Engineer: The target is a DUF2470 domain-containing protein from Synechococcales: MAAEPLTPAISERICRHMNDDHSDAVLRYAHHYGGLTSATAASMTGVTAEAMTLEVNGETLSIPFDHMLTDSEDAHRTLVAMLRAMPAGADQGES

The starting binder is an antibody Fv: VH: QITLKESGPTLVKPTQTLTLTCTFSGFSLEIDEASASWIRQPPGKALEWLALISYSGEKFNNPSLKSRLTVTKDTSKNQVVLTMTNMDPVDTATYYCARVDPFDAADYWGQGTLVTVSS VL: DIQMTQSPSSLSTSVGDRVTITCRASQGIGRHLAWYQQKPGKAPKLLIYETYSRFSGVASRFSGSGSGTDFTFTISSLQPEDVATYFCQQSSELPSTFGQGTKLEIK

Here is the predicted structure of the unmutated complex.
Amino acid sequence: MAAEPLTPAISERICRHMNDDHSDAVLRYAHHYGGLTSATAASMTGVTAEAMTLEVNGETLSIPFDHMLTDSEDAHRTLVAMLRAMPAGADQGES
Amino acid sequence: QITLKESGPTLVKPTQTLTLTCTFSGFSLEIDEASASWIRQPPGKALEWLALISYSGEKFNNPSLKSRLTVTKDTSKNQVVLTMTNMDPVDTATYYCARVDPFDAADYWGQGTLVTVSS
Amino acid sequence: DIQMTQSPSSLSTSVGDRVTITCRASQGIGRHLAWYQQKPGKAPKLLIYETYSRFSGVASRFSGSGSGTDFTFTISSLQPEDVATYFCQQSSELPSTFGQGTKLEIK
């Protein structure tokens, strides 16, 4: 089966992909959902059914999802949806 | 380091069937939940999307080529295979495989293999 | 199928100049648009996904904007290593389709 339950191993895999390939998106999650607009870097350290966890300047930031994630497919869809829900460029990329 | 490599014949005669294999290194088709796509580029022309096989095994073919294309995945070998029947000289192109991530971006590409269809 | 039309088809400009390439979709595609760079004899490299998001490792001089049917790719200050063909891709519906490309050269 393609969809996997959200185990610690699956969480690590999602975080690695986001940090390696989508680090600008991770920073934007911290800015937009976490309100840490002065942050210059962020990393994703965990994904549970309830929330993603980021590390920003040595501090832990928890960003809740709008629903309980059911599996790894739902985690990916939700992360993509959260990026798409941000204002297009005007708040972030102009500066 | 993630790499993809296409392998298979570089010269095919008209009407023959082309089989190309994409081998992934540095990431696992079974574990890492990524999709794979086949794309071709005729010399000097635009890229054409051919097929996608999702990490869950769902298959999607370009409708313009639908009955000619078969895509399969062998996770034990970390490979994706494209089969294309009834080759014609207009199918001469560089064939690429690519990884597609959840953001629908083809983020890593193989170097491509030129397939020439000629008598 | 959704047709993607790029303009211009080729462009010649100077190092340091701002470069703008546009892509128009034949119907609305939301933000499901990517931009790629392709050098001769090489595979494409992803620069921008989801219209304006840079792939990791991509220089900040590359940016994207737009929505719906009209999209723009910008290089804020052209560098010698940016000589390549650039093209867009929609992934809003299958089959995914690509623009015909814009060949960028330095005068």

Analyst: Every structure and binding outcome here comes from a prediction, not a measurement.

Engineer: Numbering sequentially along each chain, the first variant has heavy Pro102→Phe in CDR-H3 and light His32→Gln in CDR-L1. The proline rests on target His17 and His76, and light His32 hydrogen-bonds to target Arg84. What happens to binding?

Analyst: It probably improves greatly, and this becomes the baseline. Heavy Phe102 keeps both histidine contacts and adds target Met18, Leu79 and Val80, while heavy Asp101 gains a hydrogen bond to target His17. Light Gln32 lies against target Arg84 without the hydrogen bond. The ring plausibly buries more hydrophobic surface, but neither change can be credited alone.

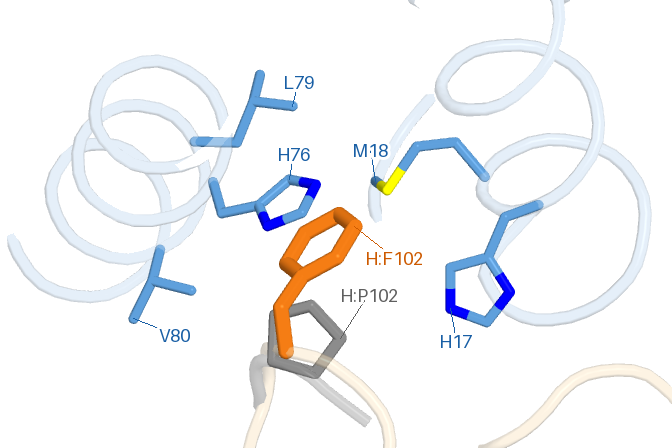
Heavy Pro102→Phe, with the old side chain gray, the new one orange, and target His17, Met18, His76, Leu79 and Val80 blue. The close-ups each come from a single predicted structure, whose polar contacts are dashed; the text goes by what most predictions agree on, which may be fewer bonds.

Engineer: Heavy Asp101 in CDR-H3 now hydrogen-bonds to target His17 and His22. What is the expected affinity change for Asp101→Glu?

Analyst: A predicted decrease, so aspartate stays. Glutamate keeps the bond to target His22 and still touches His17, but no longer bonds to it. The charge is the same, so the extra length probably misplaces the carboxylate.

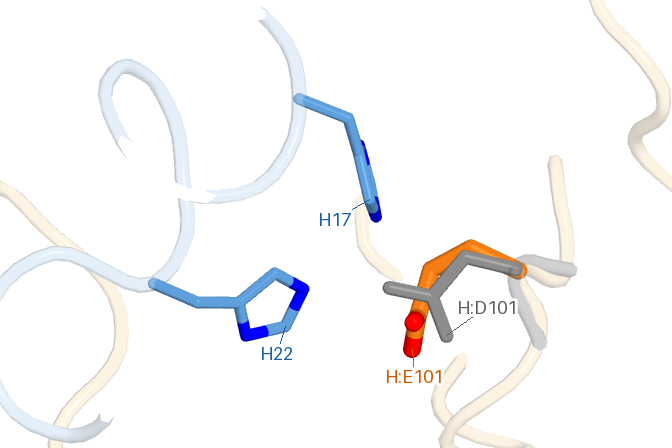
Heavy Asp101→Glu beside target His17 and His22.

Engineer: Heavy Ser56 in CDR-H2 only grazes target Ala2. What is the expected binding outcome of Ser56→Ile?

Analyst: Probably unchanged binding, and the baseline stands. Isoleucine meets target Met1, with a hydrogen bond between their backbones. Heavy Tyr55 gains a bond to target Ser72, but heavy Glu58 nears the like-charged target Glu73. These effects may cancel, or a chain end may offer little grip.

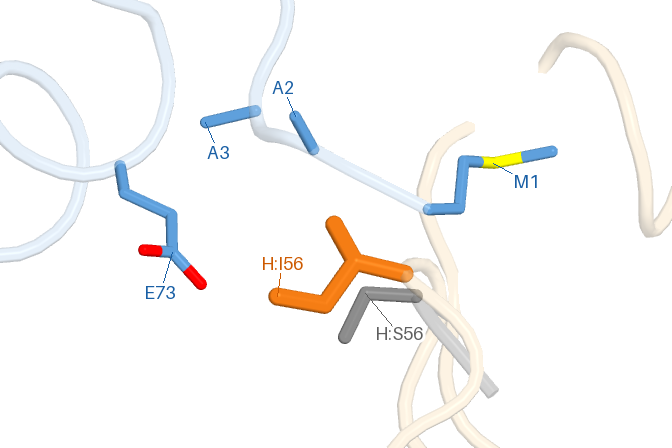
Heavy Ser56→Ile with target Met1, Ala2, Ala3 and Glu73.

Engineer: Heavy Phe103 in CDR-H3 nestles against target Met18, His22, Val80 and Leu83. What happens to binding when the binder carries Phe103→Ile?

Analyst: It probably deteriorates sharply, so phenylalanine stays. Isoleucine retains only target His22. Being hydrophobic is apparently not enough, and the patch seems to need the reach and breadth of the ring.

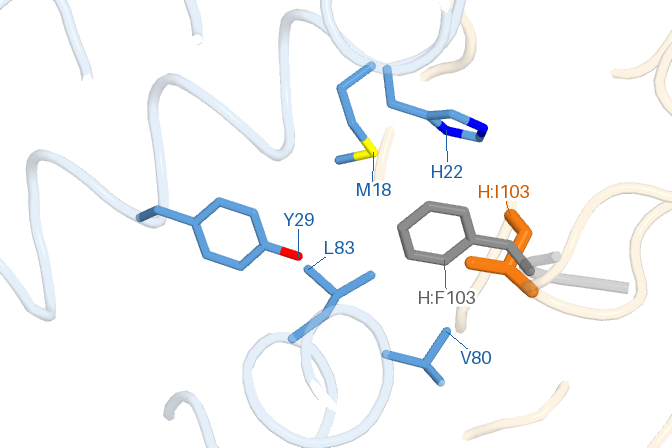
Heavy Phe103→Ile among target Met18, His22, Tyr29, Val80 and Leu83.

Engineer: Its neighbour, heavy Phe102, covers target His17, Met18, His76, Leu79 and Val80. How is affinity expected to move with Phe102→Arg?

Analyst: It is predicted to fall, and the change is dropped. Arginine forms a salt bridge with target Glu73 and still touches His76, but leaves the rest. The charge pair probably cannot repay the lost nonpolar packing.

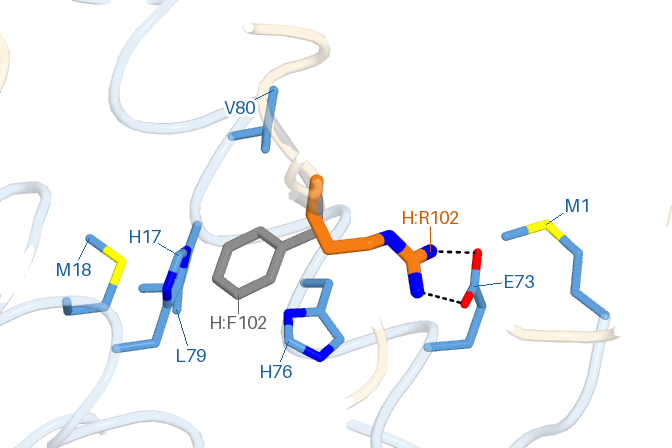
Heavy Phe102→Arg with target His17, Met18, Glu73, His76, Leu79 and Val80.

Engineer: Heavy Ile31 in CDR-H1 leans on target Arg13 and hydrogen-bonds to it through the backbone, while heavy Ser56 skims target Ala2. What is the expected outcome of heavy Ile31→Gln with heavy Ser56→Ile?

Analyst: Probably unchanged binding, so neither is kept. Heavy Gln31 holds the backbone bond but loses the packing. Heavy Ile56 contacts target Met1 and Ala2, and heavy Glu33 reaches target Ile10. These peripheral exchanges seem to add up to little.

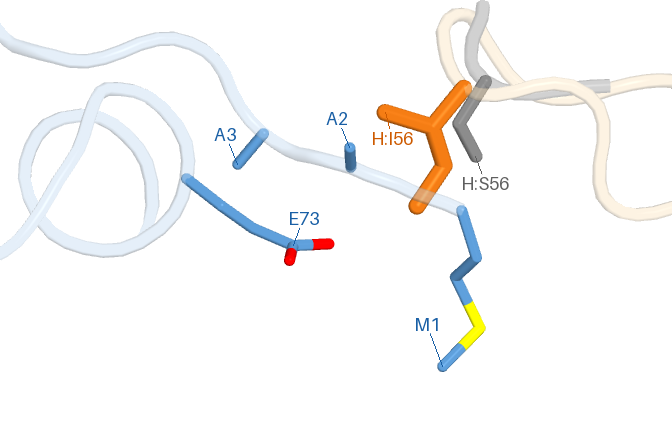
Heavy Ser56→Ile near target Met1, Ala2, Ala3 and Glu73.

Engineer: Back to heavy Asp101, which bridges target His17 and His22. What happens to binding with Asp101→Thr?

Analyst: It probably deteriorates severely, and the baseline holds. Threonine touches target His22 but bonds to neither histidine, and a new salt bridge from heavy Asp104 to target Arg84 does not compensate. Taken with the glutamate result, this suggests a need for a carboxylate at aspartate's length.

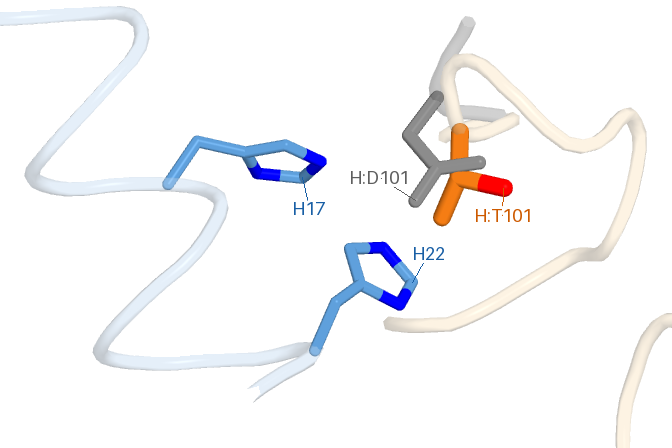
Heavy Asp101→Thr beside target His17 and His22.

Engineer: Light Phe55 in CDR-L2 lies against target Asp21. What is the expected affinity change for Phe55→Gly?

Analyst: A predicted decrease, so the ring stays. Glycine hardly reaches target Asp21, and neighbouring light Ser56 loses hydrogen bonds to the backbone of target Asp21, His22 and Ser23. The ring probably helps position that serine, which flexible glycine does poorly.

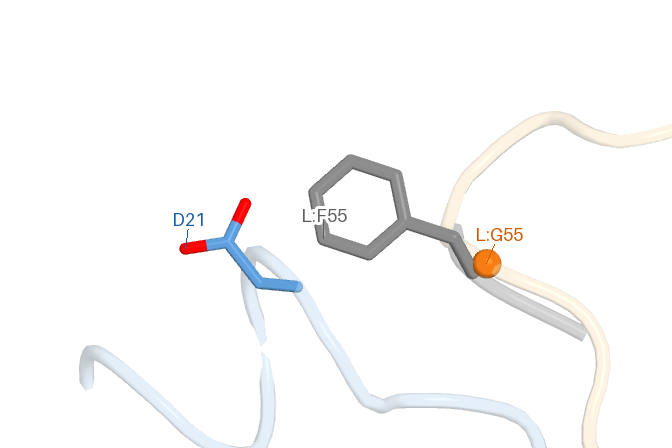
Light Phe55→Gly with target Asp21.

Engineer: What binding outcome is expected if that same ring on target Asp21 is replaced through light Phe55→Asp?

Analyst: Probably much diminished binding, and the change is discarded. No reliable bound structure emerges, so there are no contacts to interpret. Losing the ring while placing a negative charge near target Asp21 is a plausible cause, but only an inference.

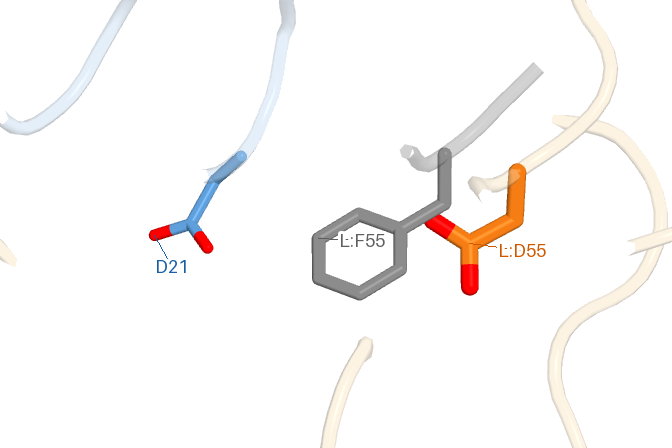
Light Phe55→Asp with target Asp21.

Engineer: Light Tyr52 in CDR-L2 touches Ala88 in a target loop. What happens to binding when the binder carries Tyr52→Met?

Analyst: It probably stays level, and the baseline keeps tyrosine. Methionine makes the same contact with target Ala88, which apparently needs neither a ring nor a hydroxyl.

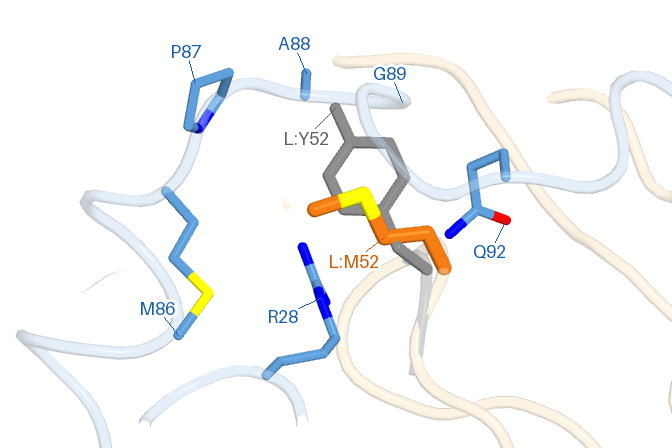
Light Tyr52→Met with target Arg28, Met86, Pro87, Ala88, Gly89 and Gln92.

Engineer: Heavy Ile31 has its packing and backbone bond with target Arg13. What affinity change is expected for Ile31→Lys?

Analyst: None to speak of is predicted, so isoleucine remains. Lysine gives up the packing but keeps the backbone bond, and heavy Arg99 gains a hydrogen bond to target His17. A backbone interaction can survive a side-chain swap, which may explain the tolerance.

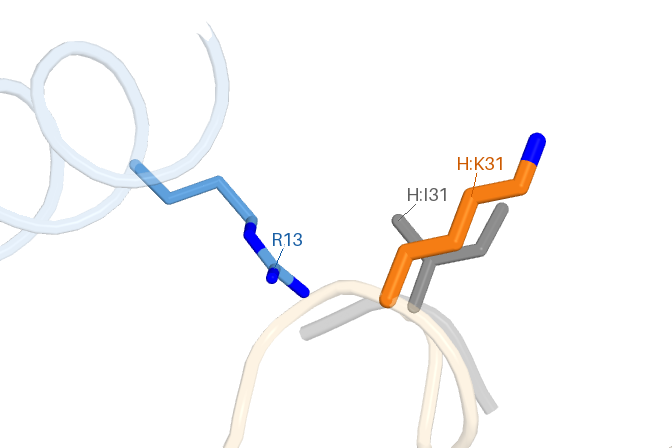
Heavy Ile31→Lys beside target Arg13.

Engineer: Heavy Tyr108 in CDR-H3 touches and hydrogen-bonds to target Asp21. Light Ser56 in CDR-L2 bonds to the target backbone from Asp20 through Ser23, and to the side chain of target Ser23. What is the expected outcome of heavy Tyr108→Ser with light Ser56→Asp?

Analyst: Probably diminished binding, so both are dropped. Heavy Ser108 makes no lasting contact. Light Asp56 keeps its bonds to target Ser23 and a backbone-to-backbone bond with Asp21, but loses the others. Light Phe55 gains contact with target His22, and light Arg31 nears the like-charged target Arg28. Lost hydrogen bonds and extra negative charge beside an acidic stretch are likely causes, though the two changes cannot be separated.

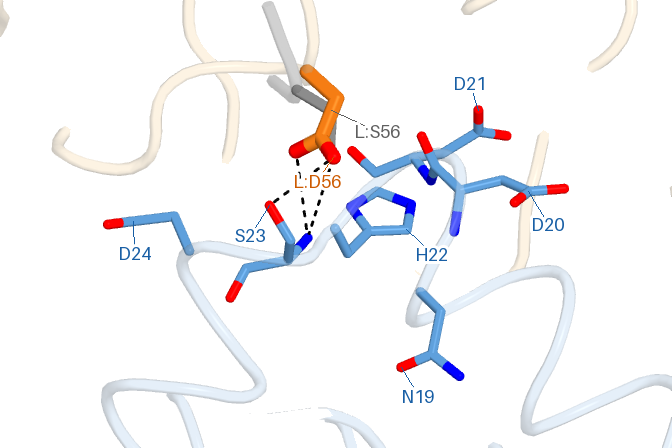
Light Ser56→Asp along target Asn19 through Asp24.

Engineer: Light Ser53 in CDR-L2 hydrogen-bonds to target Arg28. What happens to binding with Ser53→Phe?

Analyst: It probably improves, and this variant becomes the baseline. The ring trades the hydrogen bond for packing against target Ala25, Arg28, Leu83 and Met86. That largely nonpolar surface may suit a hydrophobic side chain better than a hydroxyl.

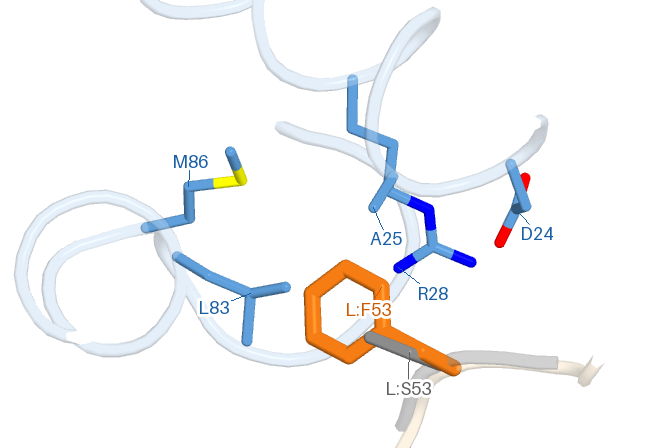
Light Ser53→Phe among target Asp24, Ala25, Arg28, Leu83 and Met86.

Engineer: Light Phe53 now covers that surface, and heavy Tyr55 in CDR-H2 bonds to target Glu73 and rests on Glu73 and His76. What is the expected affinity change for heavy Tyr55→Ser with light Phe53→Ala?

Analyst: Essentially none is predicted, so the baseline keeps both rings. Heavy Ser55 just brushes target Met1, as light Ala53 does target Asp24, Arg28 and Leu83. Meanwhile, heavy Phe102 picks up target Val80, and light Tyr52 contacts target Arg28 and bonds to the backbone of target Leu83. Those gains may compensate, but the contacts do not fully explain why losing both rings costs so little.

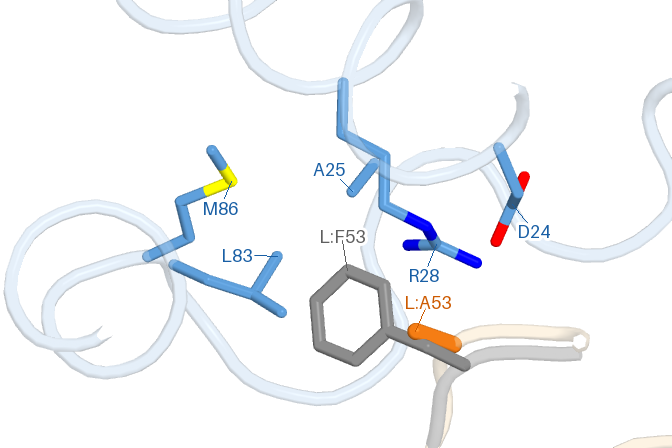
Light Phe53→Ala among target Asp24, Ala25, Arg28, Leu83 and Met86.

Engineer: Heavy Asp107 in CDR-H3 sits close to target Asp21, another negative charge. What is the expected binding outcome of Asp107→Gly?

Analyst: Probably improved binding, and the change joins the baseline. Glycine has no stable target contact, while light Arg54 gains a salt bridge with target Asp24. Relief of repulsion is the likely reason, although heavy Asp101 now lies near target Asp21, so the relief may be partial.

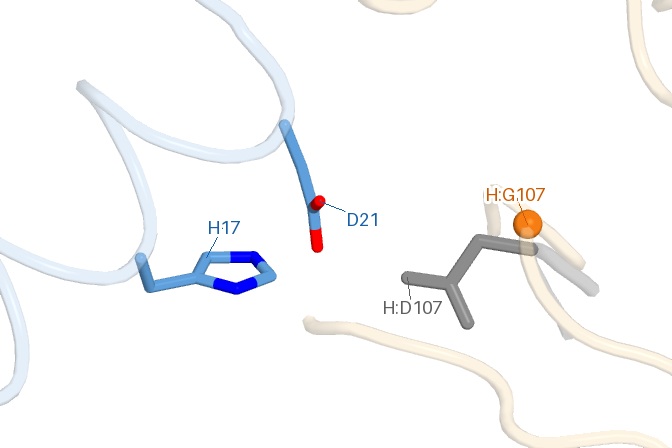
Heavy Asp107→Gly with target His17 and Asp21.

Engineer: Heavy Ile31 still lies on target Arg13 and bonds to it through the backbone. What happens to binding with Ile31→Leu?

Analyst: It probably stays level, leaving the baseline as it is. Leucine only grazes target Arg13, without the backbone bond, and light Tyr52 gains contact with target Gln92. Even that bond seems to contribute little.

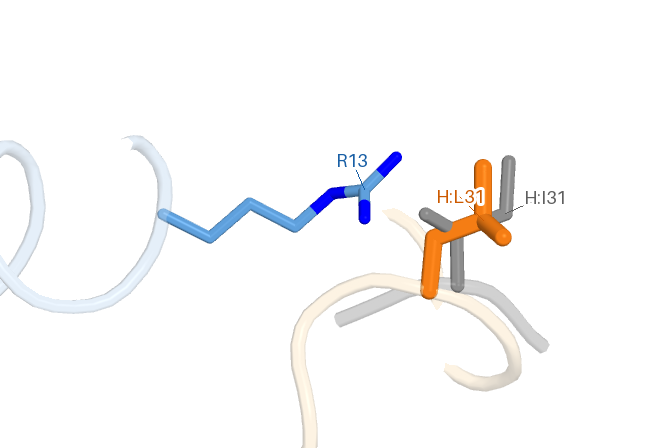
Heavy Ile31→Leu beside target Arg13.

Engineer: Light Arg31 in CDR-L1 hydrogen-bonds to the backbone of target Arg84 and Met86 and touches Ala88. What is the expected affinity change for Arg31→Val?

Analyst: No appreciable shift is predicted, so arginine stays. Valine replaces those contacts with packing against target Arg84, while light Glu50 loses its own packing there. The lost bonds may be worth little because water competes for them.

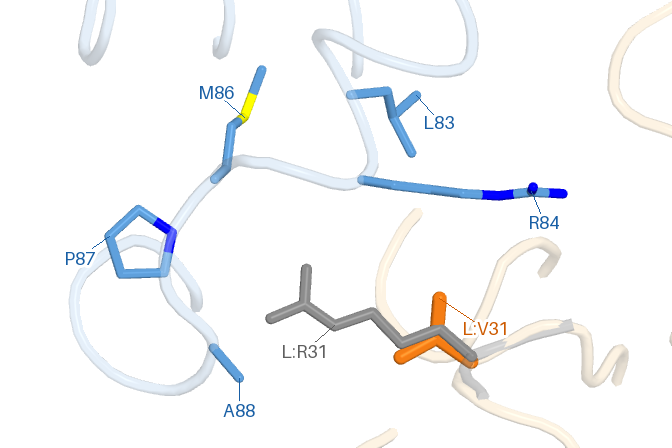
Light Arg31→Val with target Leu83, Arg84, Met86, Pro87 and Ala88.

Engineer: Which design comes out best overall?

Analyst: The one carrying heavy Pro102→Phe and Asp107→Gly with light His32→Gln and Ser53→Phe. It is predicted to bind far better than the start, with a confidently modelled interface: VH: QITLKESGPTLVKPTQTLTLTCTFSGFSLEIDEASASWIRQPPGKALEWLALISYSGEKFNNPSLKSRLTVTKDTSKNQVVLTMTNMDPVDTATYYCARVDFFDAAGYWGQGTLVTVSS VL: DIQMTQSPSSLSTSVGDRVTITCRASQGIGRQLAWYQQKPGKAPKLLIYETYFRFSGVASRFSGSGSGTDFTFTISSLQPEDVATYFCQQSSELPSTFGQGTKLEIK

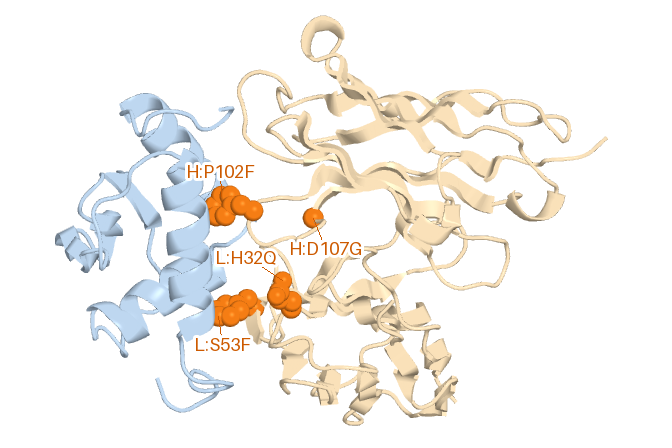
The final complex, with the target pale blue, the binder pale orange, and side chains that differ from the start as orange spheres.

Engineer: What does this target want from a binder?

Analyst: The predictions favor aromatic rings at heavy 102 and 103, covering the helical surface around target Met18, Leu79, Val80 and Leu83. Beside them, they favor aspartate at heavy 101, bonding to both target His17 and His22. On the light chain, they favor Phe55 against target Asp21, apparently positioning light Ser56 along the target backbone. Phenylalanine is preferred over serine at light 53, though the paired alanine variant suggests the ring is not essential. Heavy 31 and 56 and light 31 and 52 tolerate the replacements tried.

The predictions argue against trading the central rings for smaller or charged side chains, even when a salt bridge results, and against lengthening or removing the carboxylate at heavy 101. They also suggest keeping spare negative charge away from target Asp21, where glycine at heavy 107 is favored over aspartate.